Researcher: The target is a type II toxin-antitoxin system RelE/ParE family toxin from Planomonospora.

Target sequence: MARYTVFLDHEAALAASAMPDRVLKEIVSVLGTLAEDPYPGSDMLDPEGPQTERLVVGESVVMTLVINESAHEINVLGVIWTG

Starting nanobody, numbered sequentially along the chain: EVQLVESGGGVVQPGGSLRLSCVASRITSSLDLVAWYRQTPGNQRDWLATILNSVFTIYADSVKGRFTVSRDNAKNTVYLQMNSLRPEDTALYYCRDLENGYWGQGTLVTVSS

A model of the two together, with the target as the first chain:
Amino acid sequence: MARYTVFLDHEAALAASAMPDRVLKEIVSVLGTLAEDPYPGSDMLDPEGPQTERLVVGESVVMTLVINESAHEINVLGVIWTG
Amino acid sequence: EVQLVESGGGVVQPGGSLRLSCVASRITSSLDLVAWYRQTPGNQRDWLATILNSVFTIYADSVKGRFTVSRDNAKNTVYLQMNSLRPEDTALYYCRDLENGYWGQGTLVTVSS
């Protein structure tokens, strides 16, 4: 079963650089699950927008994602540490 | 007590390649969750990539298509393969065991013509 390839865009990578280890571990764990199938574990970012724009609410983080189905990629646009 | 040791840094021309290695000084550091960072003088360490359990990798978009993280389970070694190197990749490169919070001392990569 092919996993999606996951990339963090510039702003998300900058945020990840500043995260405590505990939060970064959560981000990695959540993205690992989403890489198998990104739809069940996320919500539409905008109910009037495209299905490929997702919102993920974790225990300590909120992430925004764009799924590129033709490239089989997940692009993380934003990561916010909520805690 | 427990140390991570990076190696493989050096001087290379633009467009060149290097492979960095990260090993643990003690068997208790399993390297199941390892991140690579780099740092230039006066700046915060920038996260580049993470590998979990030899199977799941994530990358910063800035290194997409040029860098690959992998793990050799038999050697308990994590690698960062760097291709198509550019002068802006010049930095100290660190691996970090995210499970236990340990850093390596860094290995210098210089990309210059």

Modeller: Every structure and binding effect here is computed rather than measured.

Researcher: What does F56M, in the binder's CDR2, do?

Modeller: It is predicted to impair binding. F56 lies against target V6, V28, L31, G32 and A35, while methionine keeps only V28 and G32. New backbone hydrogen bonds from binder T57 to target V6 and binder E99 to target K25 do not compensate. This nonpolar patch seems to prefer a broad ring, so F56 stays.

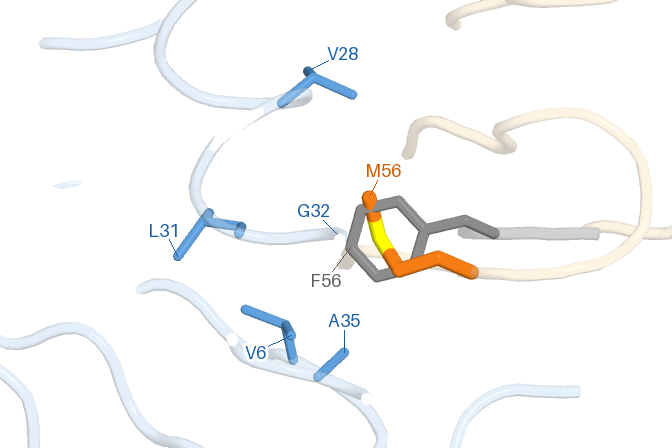
F56M beside target V6, V28, L31, G32 and A35, with the old side chain gray, the new one orange and target residues blue. Dashes in these pictures mark polar contacts in a single prediction; the text follows the consensus of the predictions, so the two can differ.

Researcher: And N53S and V55I in CDR2, with E99F in CDR3?

Modeller: Predicted affinity falls sharply, and no reliable bound structure emerges. N53 had no stable contact, V55 only grazed target R3, and E99 only grazed target K25. Such light contacts do not explain the loss.

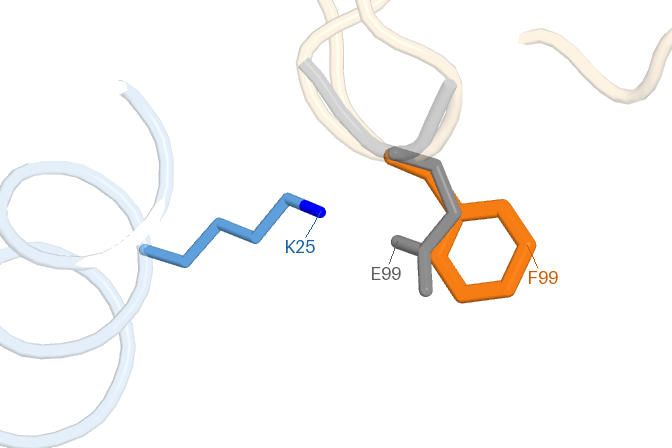
E99F beside target K25.

Researcher: How about L52Y, F56G and E99Y?

Modeller: That candidate comes out far behind in the prediction, with its placement uncertain. Glycine removes the ring covering the nonpolar patch, a plausible cause. However, tyrosines also replace L52, which touched target V28, and E99, so no edit can be singled out.

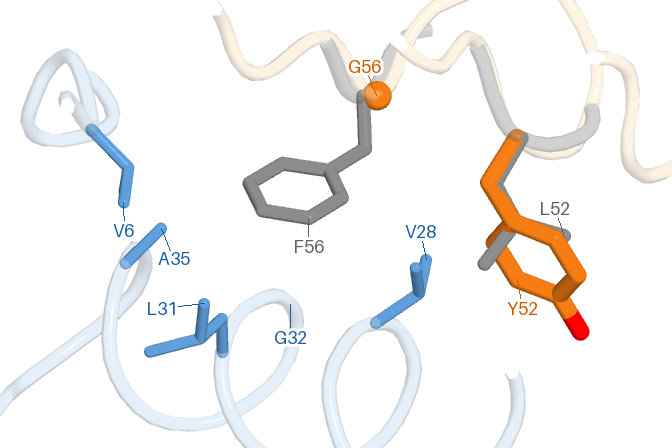
F56G and L52Y laid onto the earlier design's pose, near target V6, V28, L31, G32 and A35.

Researcher: What about T28D in CDR1 with I58V in CDR2?

Modeller: The modelled interface improves, and this becomes the working design. Binder position 28 makes no steady contact either way. The shorter V58 keeps target V6 but gives up V28 and L31. Meanwhile, binder R96 and L98 settle against target D21, and E99 forms a salt bridge with target K25. The gain may come from this closer CDR3 fit, though neither edit is isolated.

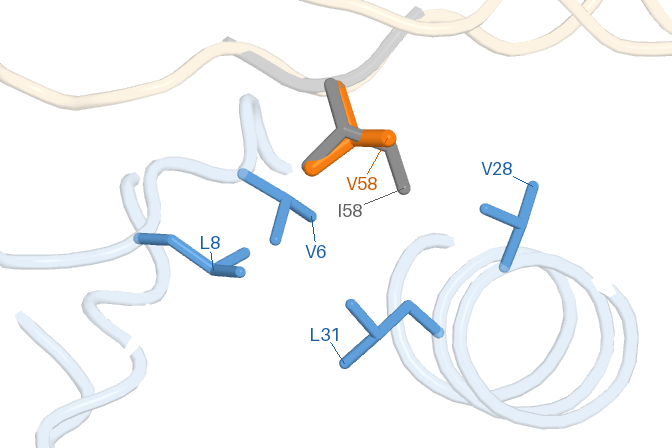
I58V among target V6, L8, V28 and L31.

Researcher: What happens with L52V and F56L?

Modeller: They are predicted to diminish binding greatly, leaving no dependable pose. Both side chains stay hydrophobic but shrink, and both originals touched target V28. Lost coverage of that helix is a possible reason.

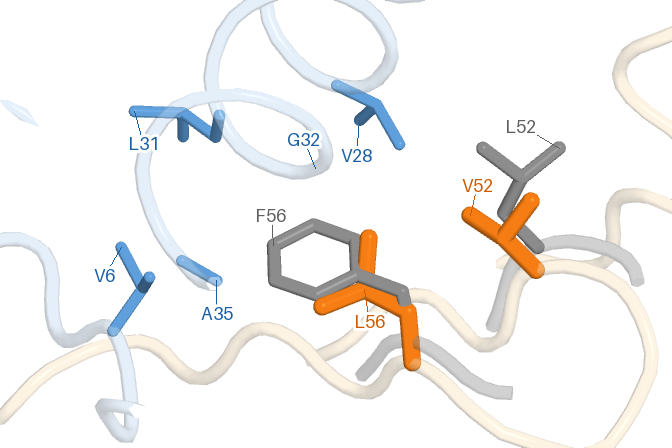
F56L and L52V near target V6, V28, L31, G32 and A35.

Researcher: And L33Y alone, in CDR1?

Modeller: Predicted affinity drops steeply. L33 rested against target K25, and with tyrosine the binder cannot be placed reliably. The larger ring may be hard to accommodate in these surroundings, but there are no new contacts to judge by.

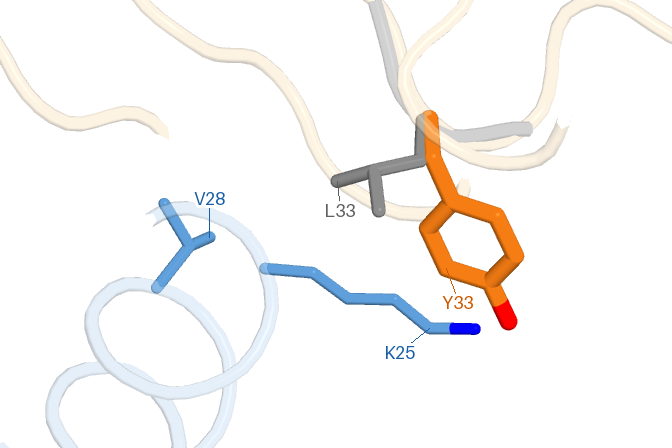
L33Y laid onto the earlier design's pose, near target K25 and V28.

Researcher: How do F56A, R96S and L98Y fare?

Modeller: Far behind in the prediction, without a trustworthy complex. Alanine removes the ring at 56, serine cannot keep R96's salt bridge to target D21, and tyrosine replaces the leucine lying against target D21 and L24. Any of these could matter.

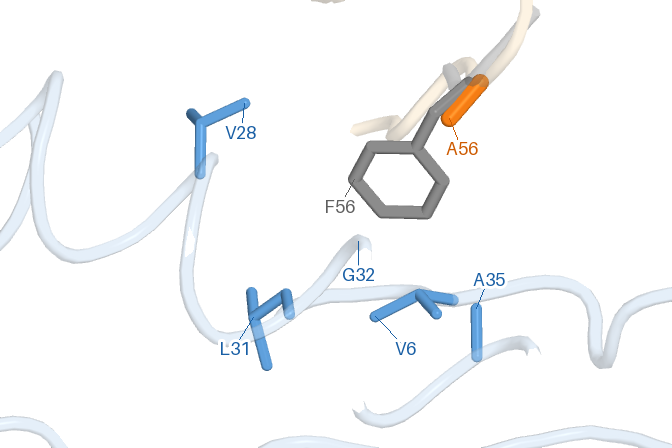
F56A laid onto the earlier design's pose, near target V6, V28, L31, G32 and A35.

Researcher: What does Y59I do in CDR2?

Modeller: It is predicted to impair binding severely. Yet isoleucine, like tyrosine, makes backbone hydrogen bonds with target V6 and L8 and leans on F7, along a target strand. The contacts leave this result unexplained, and Y59 stays.

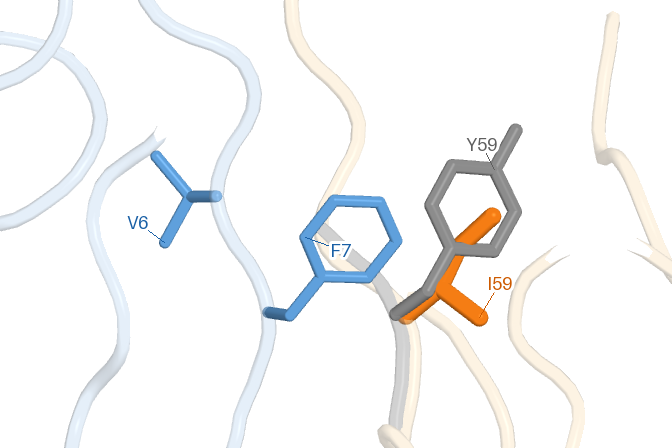
Y59I beside target V6 and F7.

Researcher: And L52D?

Modeller: It is predicted to boost binding, and it joins the working design. Leucine touched target V28, whereas aspartate has no steady partner. Elsewhere, binder S54 gains a hydrogen bond to target R3, and binder V58 reaches target L31. The benefit looks indirect, perhaps because a small polar residue lets CDR2 settle differently.

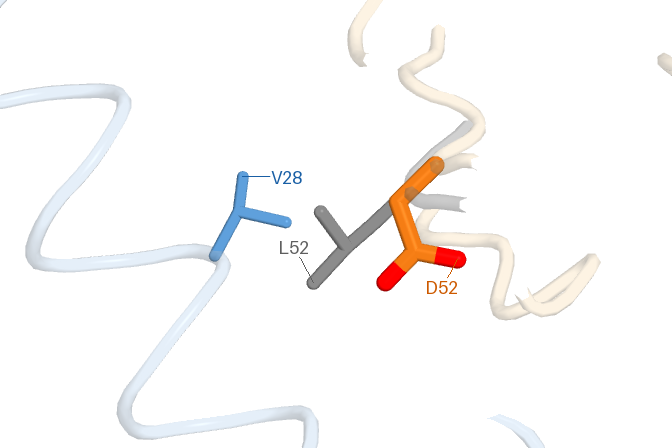
L52D near target V28.

Researcher: What about T57L with V58I?

Modeller: The modelled interface deteriorates. Position 57 only brushes target V6 with either residue, and I58 adds target V28. However, binder W47, in the framework, loses target A16, and R96 and L98 lose their packing against target D21. Extra bulk in CDR2 may shift the binder at the expense of other regions.

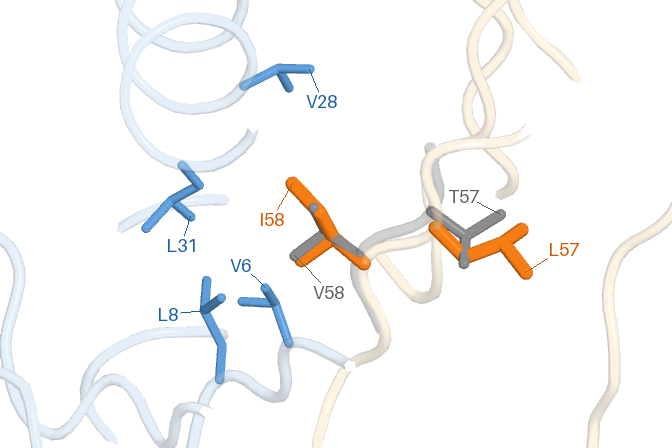
V58I and T57L near target V6, L8, V28 and L31.

Researcher: Suppose we take L33H, T57S and Y59G.

Modeller: Predicted affinity is essentially unchanged, so they are not kept. H33 touches target V28 as well as K25, while S57 loses a faint contact with V6. G59 keeps its backbone bond to target L8 but loses V6 and F7. Binder W47 and E99 gain packing as S54 and V58 lose contacts, so the effects may cancel. Tyrosine 59 is evidently dispensable in this combination.

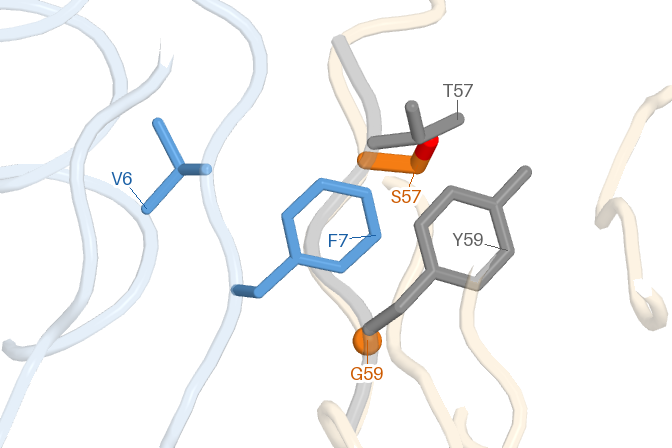
Y59G and T57S near target V6 and F7.

Researcher: And L33I with F56L?

Modeller: That pair comes out behind in the prediction. I33 touches target K25 just as leucine did. L56 retains target V28 and G32 but lets go of R3, V6, L31 and A35. The resemblance to methionine suggests the missing ring is the cost.

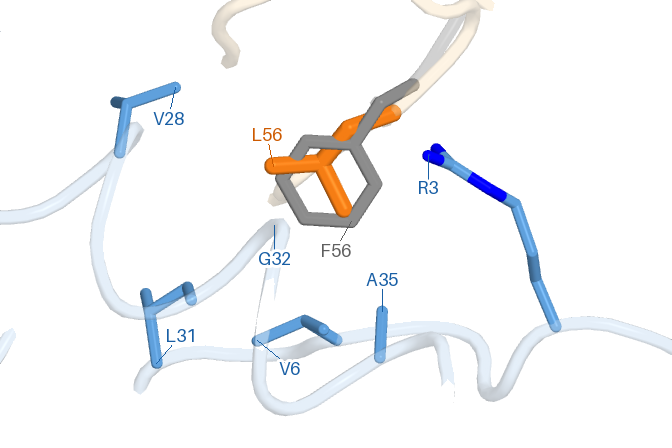
F56L beside target R3, V6, V28, L31, G32 and A35.

Researcher: What does E99D do by itself?

Modeller: Predicted binding holds level, and E99 stays. The shorter acid still forms the salt bridge to target K25, so its length seems unimportant. Binder V58 loses target L31 with no apparent penalty.

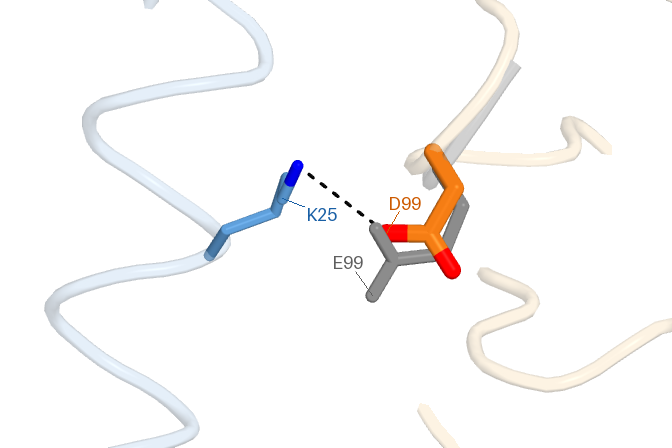
E99D beside target K25.

Researcher: How about S29F, N53G and V58I on the binder?

Modeller: They draw even in the prediction and are not adopted. Binder positions 29 and 53 make no stable contact before or after. I58 and L33 each pick up target V28, while S54 loses its bond to target R3. More contact with V28 does not guarantee a gain.

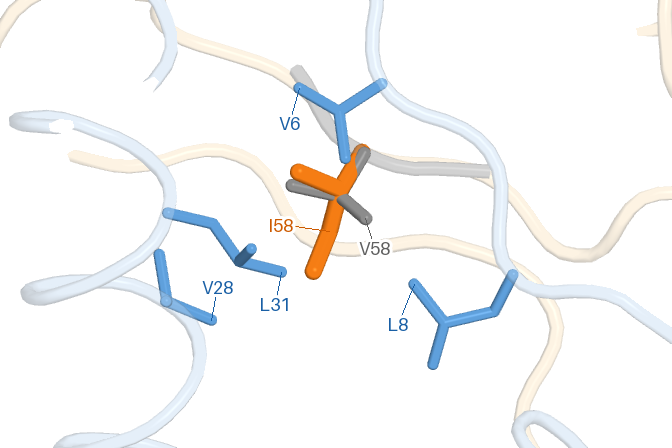
V58I among target V6, L8, V28 and L31.

Researcher: And F56Y with E99W?

Modeller: The modelled interface deteriorates badly. Y56 covers most of the patch and hydrogen-bonds to the backbone of target L31, but loses V28. W99 lies against target K25 without the salt bridge. Binder L98 gains a backbone bond to K25, while W47 loses target A16 and V58 loses L31. Either the added hydroxyl or the bulky, uncharged tryptophan could be responsible.

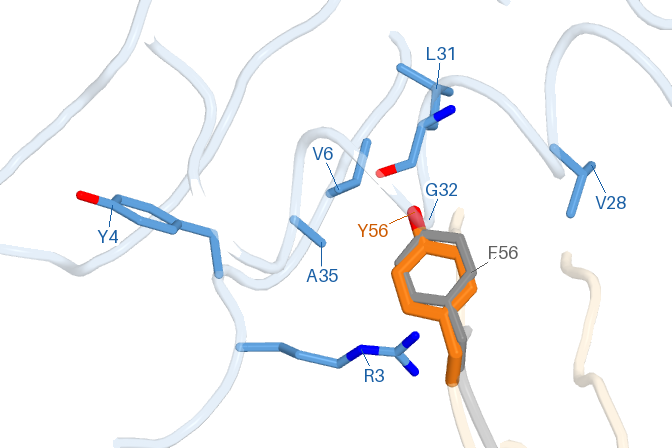
F56Y near target R3, Y4, V6, V28, L31, G32 and A35.

Researcher: What about binder edits S29I, L33Y and R96K?

Modeller: They are predicted to improve binding, and all enter the working design. I29 has no steady contact, Y33 spans target K25 and V28, and K96 preserves the packing and salt bridge with target D21. Binder W47 adds target L24, E99 packs against K25, and V58 trades L31 for V28, though S54 loses R3.

L33Y alone was strongly unfavorable earlier. The smaller residues now at 52 and 96 might make room for its ring, but that is an inference, and no edit gets sole credit.

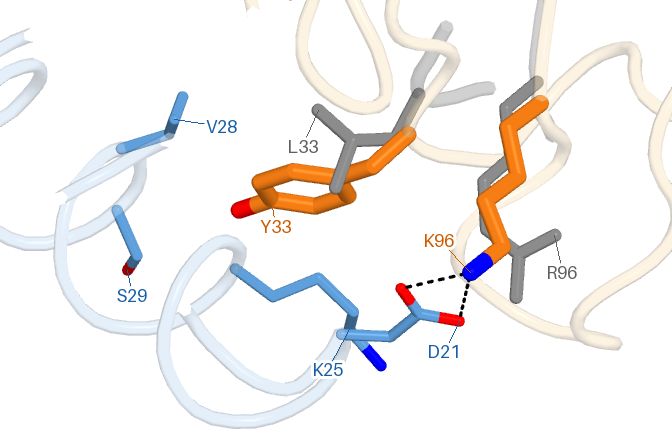
L33Y and R96K near target D21, K25, V28 and S29.

Researcher: What happens with V55W and E99Q?

Modeller: Predicted affinity stays about the same, so neither is kept. W55 lies against target R3 and E36, where valine only skimmed R3. Q99 replaces the packing and salt bridge at target K25 with a hydrogen bond. These changes may offset each other, or both may matter little.

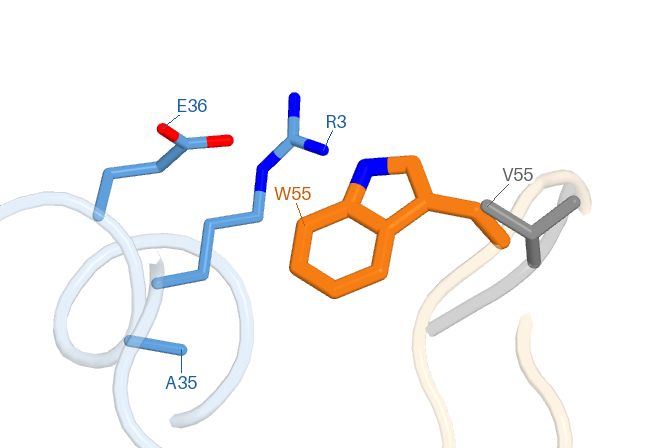
V55W near target R3, A35 and E36.

Researcher: And V58I with E99D?

Modeller: The modelled interface is no better or worse, and the working design stands. I58 touches target V6 and V28 as valine does, and D99 keeps both packing and salt bridge with target K25. These conservative swaps appear interchangeable here.

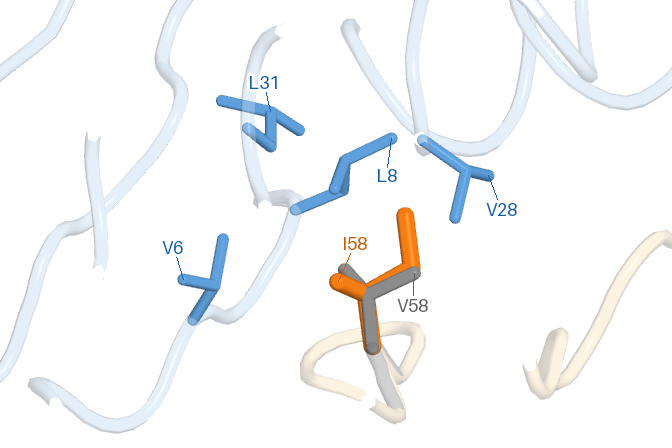
V58I beside target V6, L8, V28 and L31.

Researcher: How do D52F and L98A fare?

Modeller: They are predicted to diminish binding drastically, and no credible pose remains. Alanine removes most of a side chain that lay against target D21, L24 and K25. Phenylalanine puts bulk where aspartate only grazed target V28. Lost packing, crowding or both could be the cause.

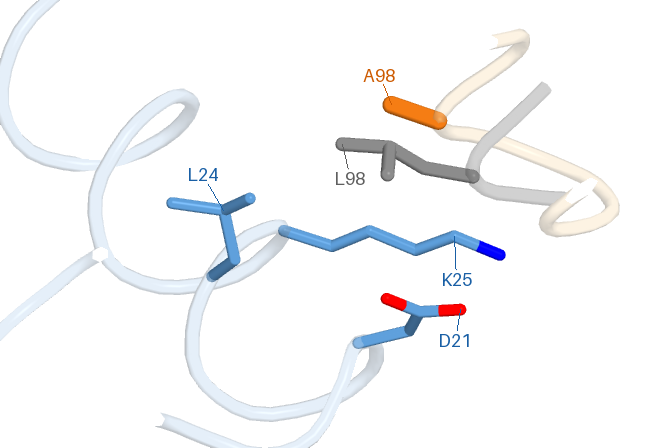
L98A near target D21, L24 and K25.

Researcher: Which design is best overall?

Modeller: The one carrying binder edits T28D, S29I, L33Y, L52D, I58V and R96K. It comes out far ahead of the start in the prediction, with a confidently modelled interface.

Its sequence is: EVQLVESGGGVVQPGGSLRLSCVASRIDISLDYVAWYRQTPGNQRDWLATIDNSVFTVYADSVKGRFTVSRDNAKNTVYLQMNSLRPEDTALYYCKDLENGYWGQGTLVTVSS

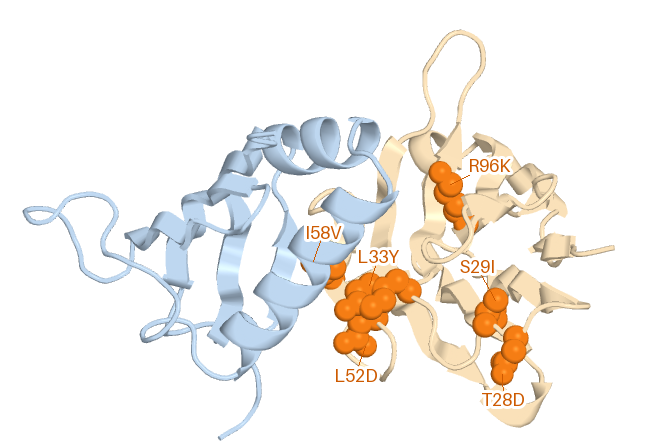
The whole final complex, with the target pale blue, the binder pale orange and side chains that differ from the start as orange spheres.

Researcher: So what does this target want from a binder?

Modeller: The predictions favor phenylalanine at binder position 56, covering target V6, V28, L31, G32 and A35. Every candidate that replaced it fell behind. Beside it, valine or isoleucine at 58 touches target V6 and V28, and aspartate is preferred to leucine at 52.

Along the target strand, binder Y59 and D61 supply backbone hydrogen bonds, while K64 leans on target F7 and pairs with E73. Framework W47 lies against target L8, A13, A16, S17 and L24, and binder T50 against V28. Of these, only 59 was varied, and isoleucine there was strongly disfavored.

In CDR3, the predictions favor a positive residue at 96 for target D21, leucine at 98 against L24, and an acid at 99 for K25, although glutamine was tolerated alongside V55W. Tyrosine at 33 spans target K25 and V28, but was favorable only in combination with other edits.

They argue against losing the ring at 56, and more tentatively against aromatics at 52 or 99 and replacing L98, since those edits only ever came with others.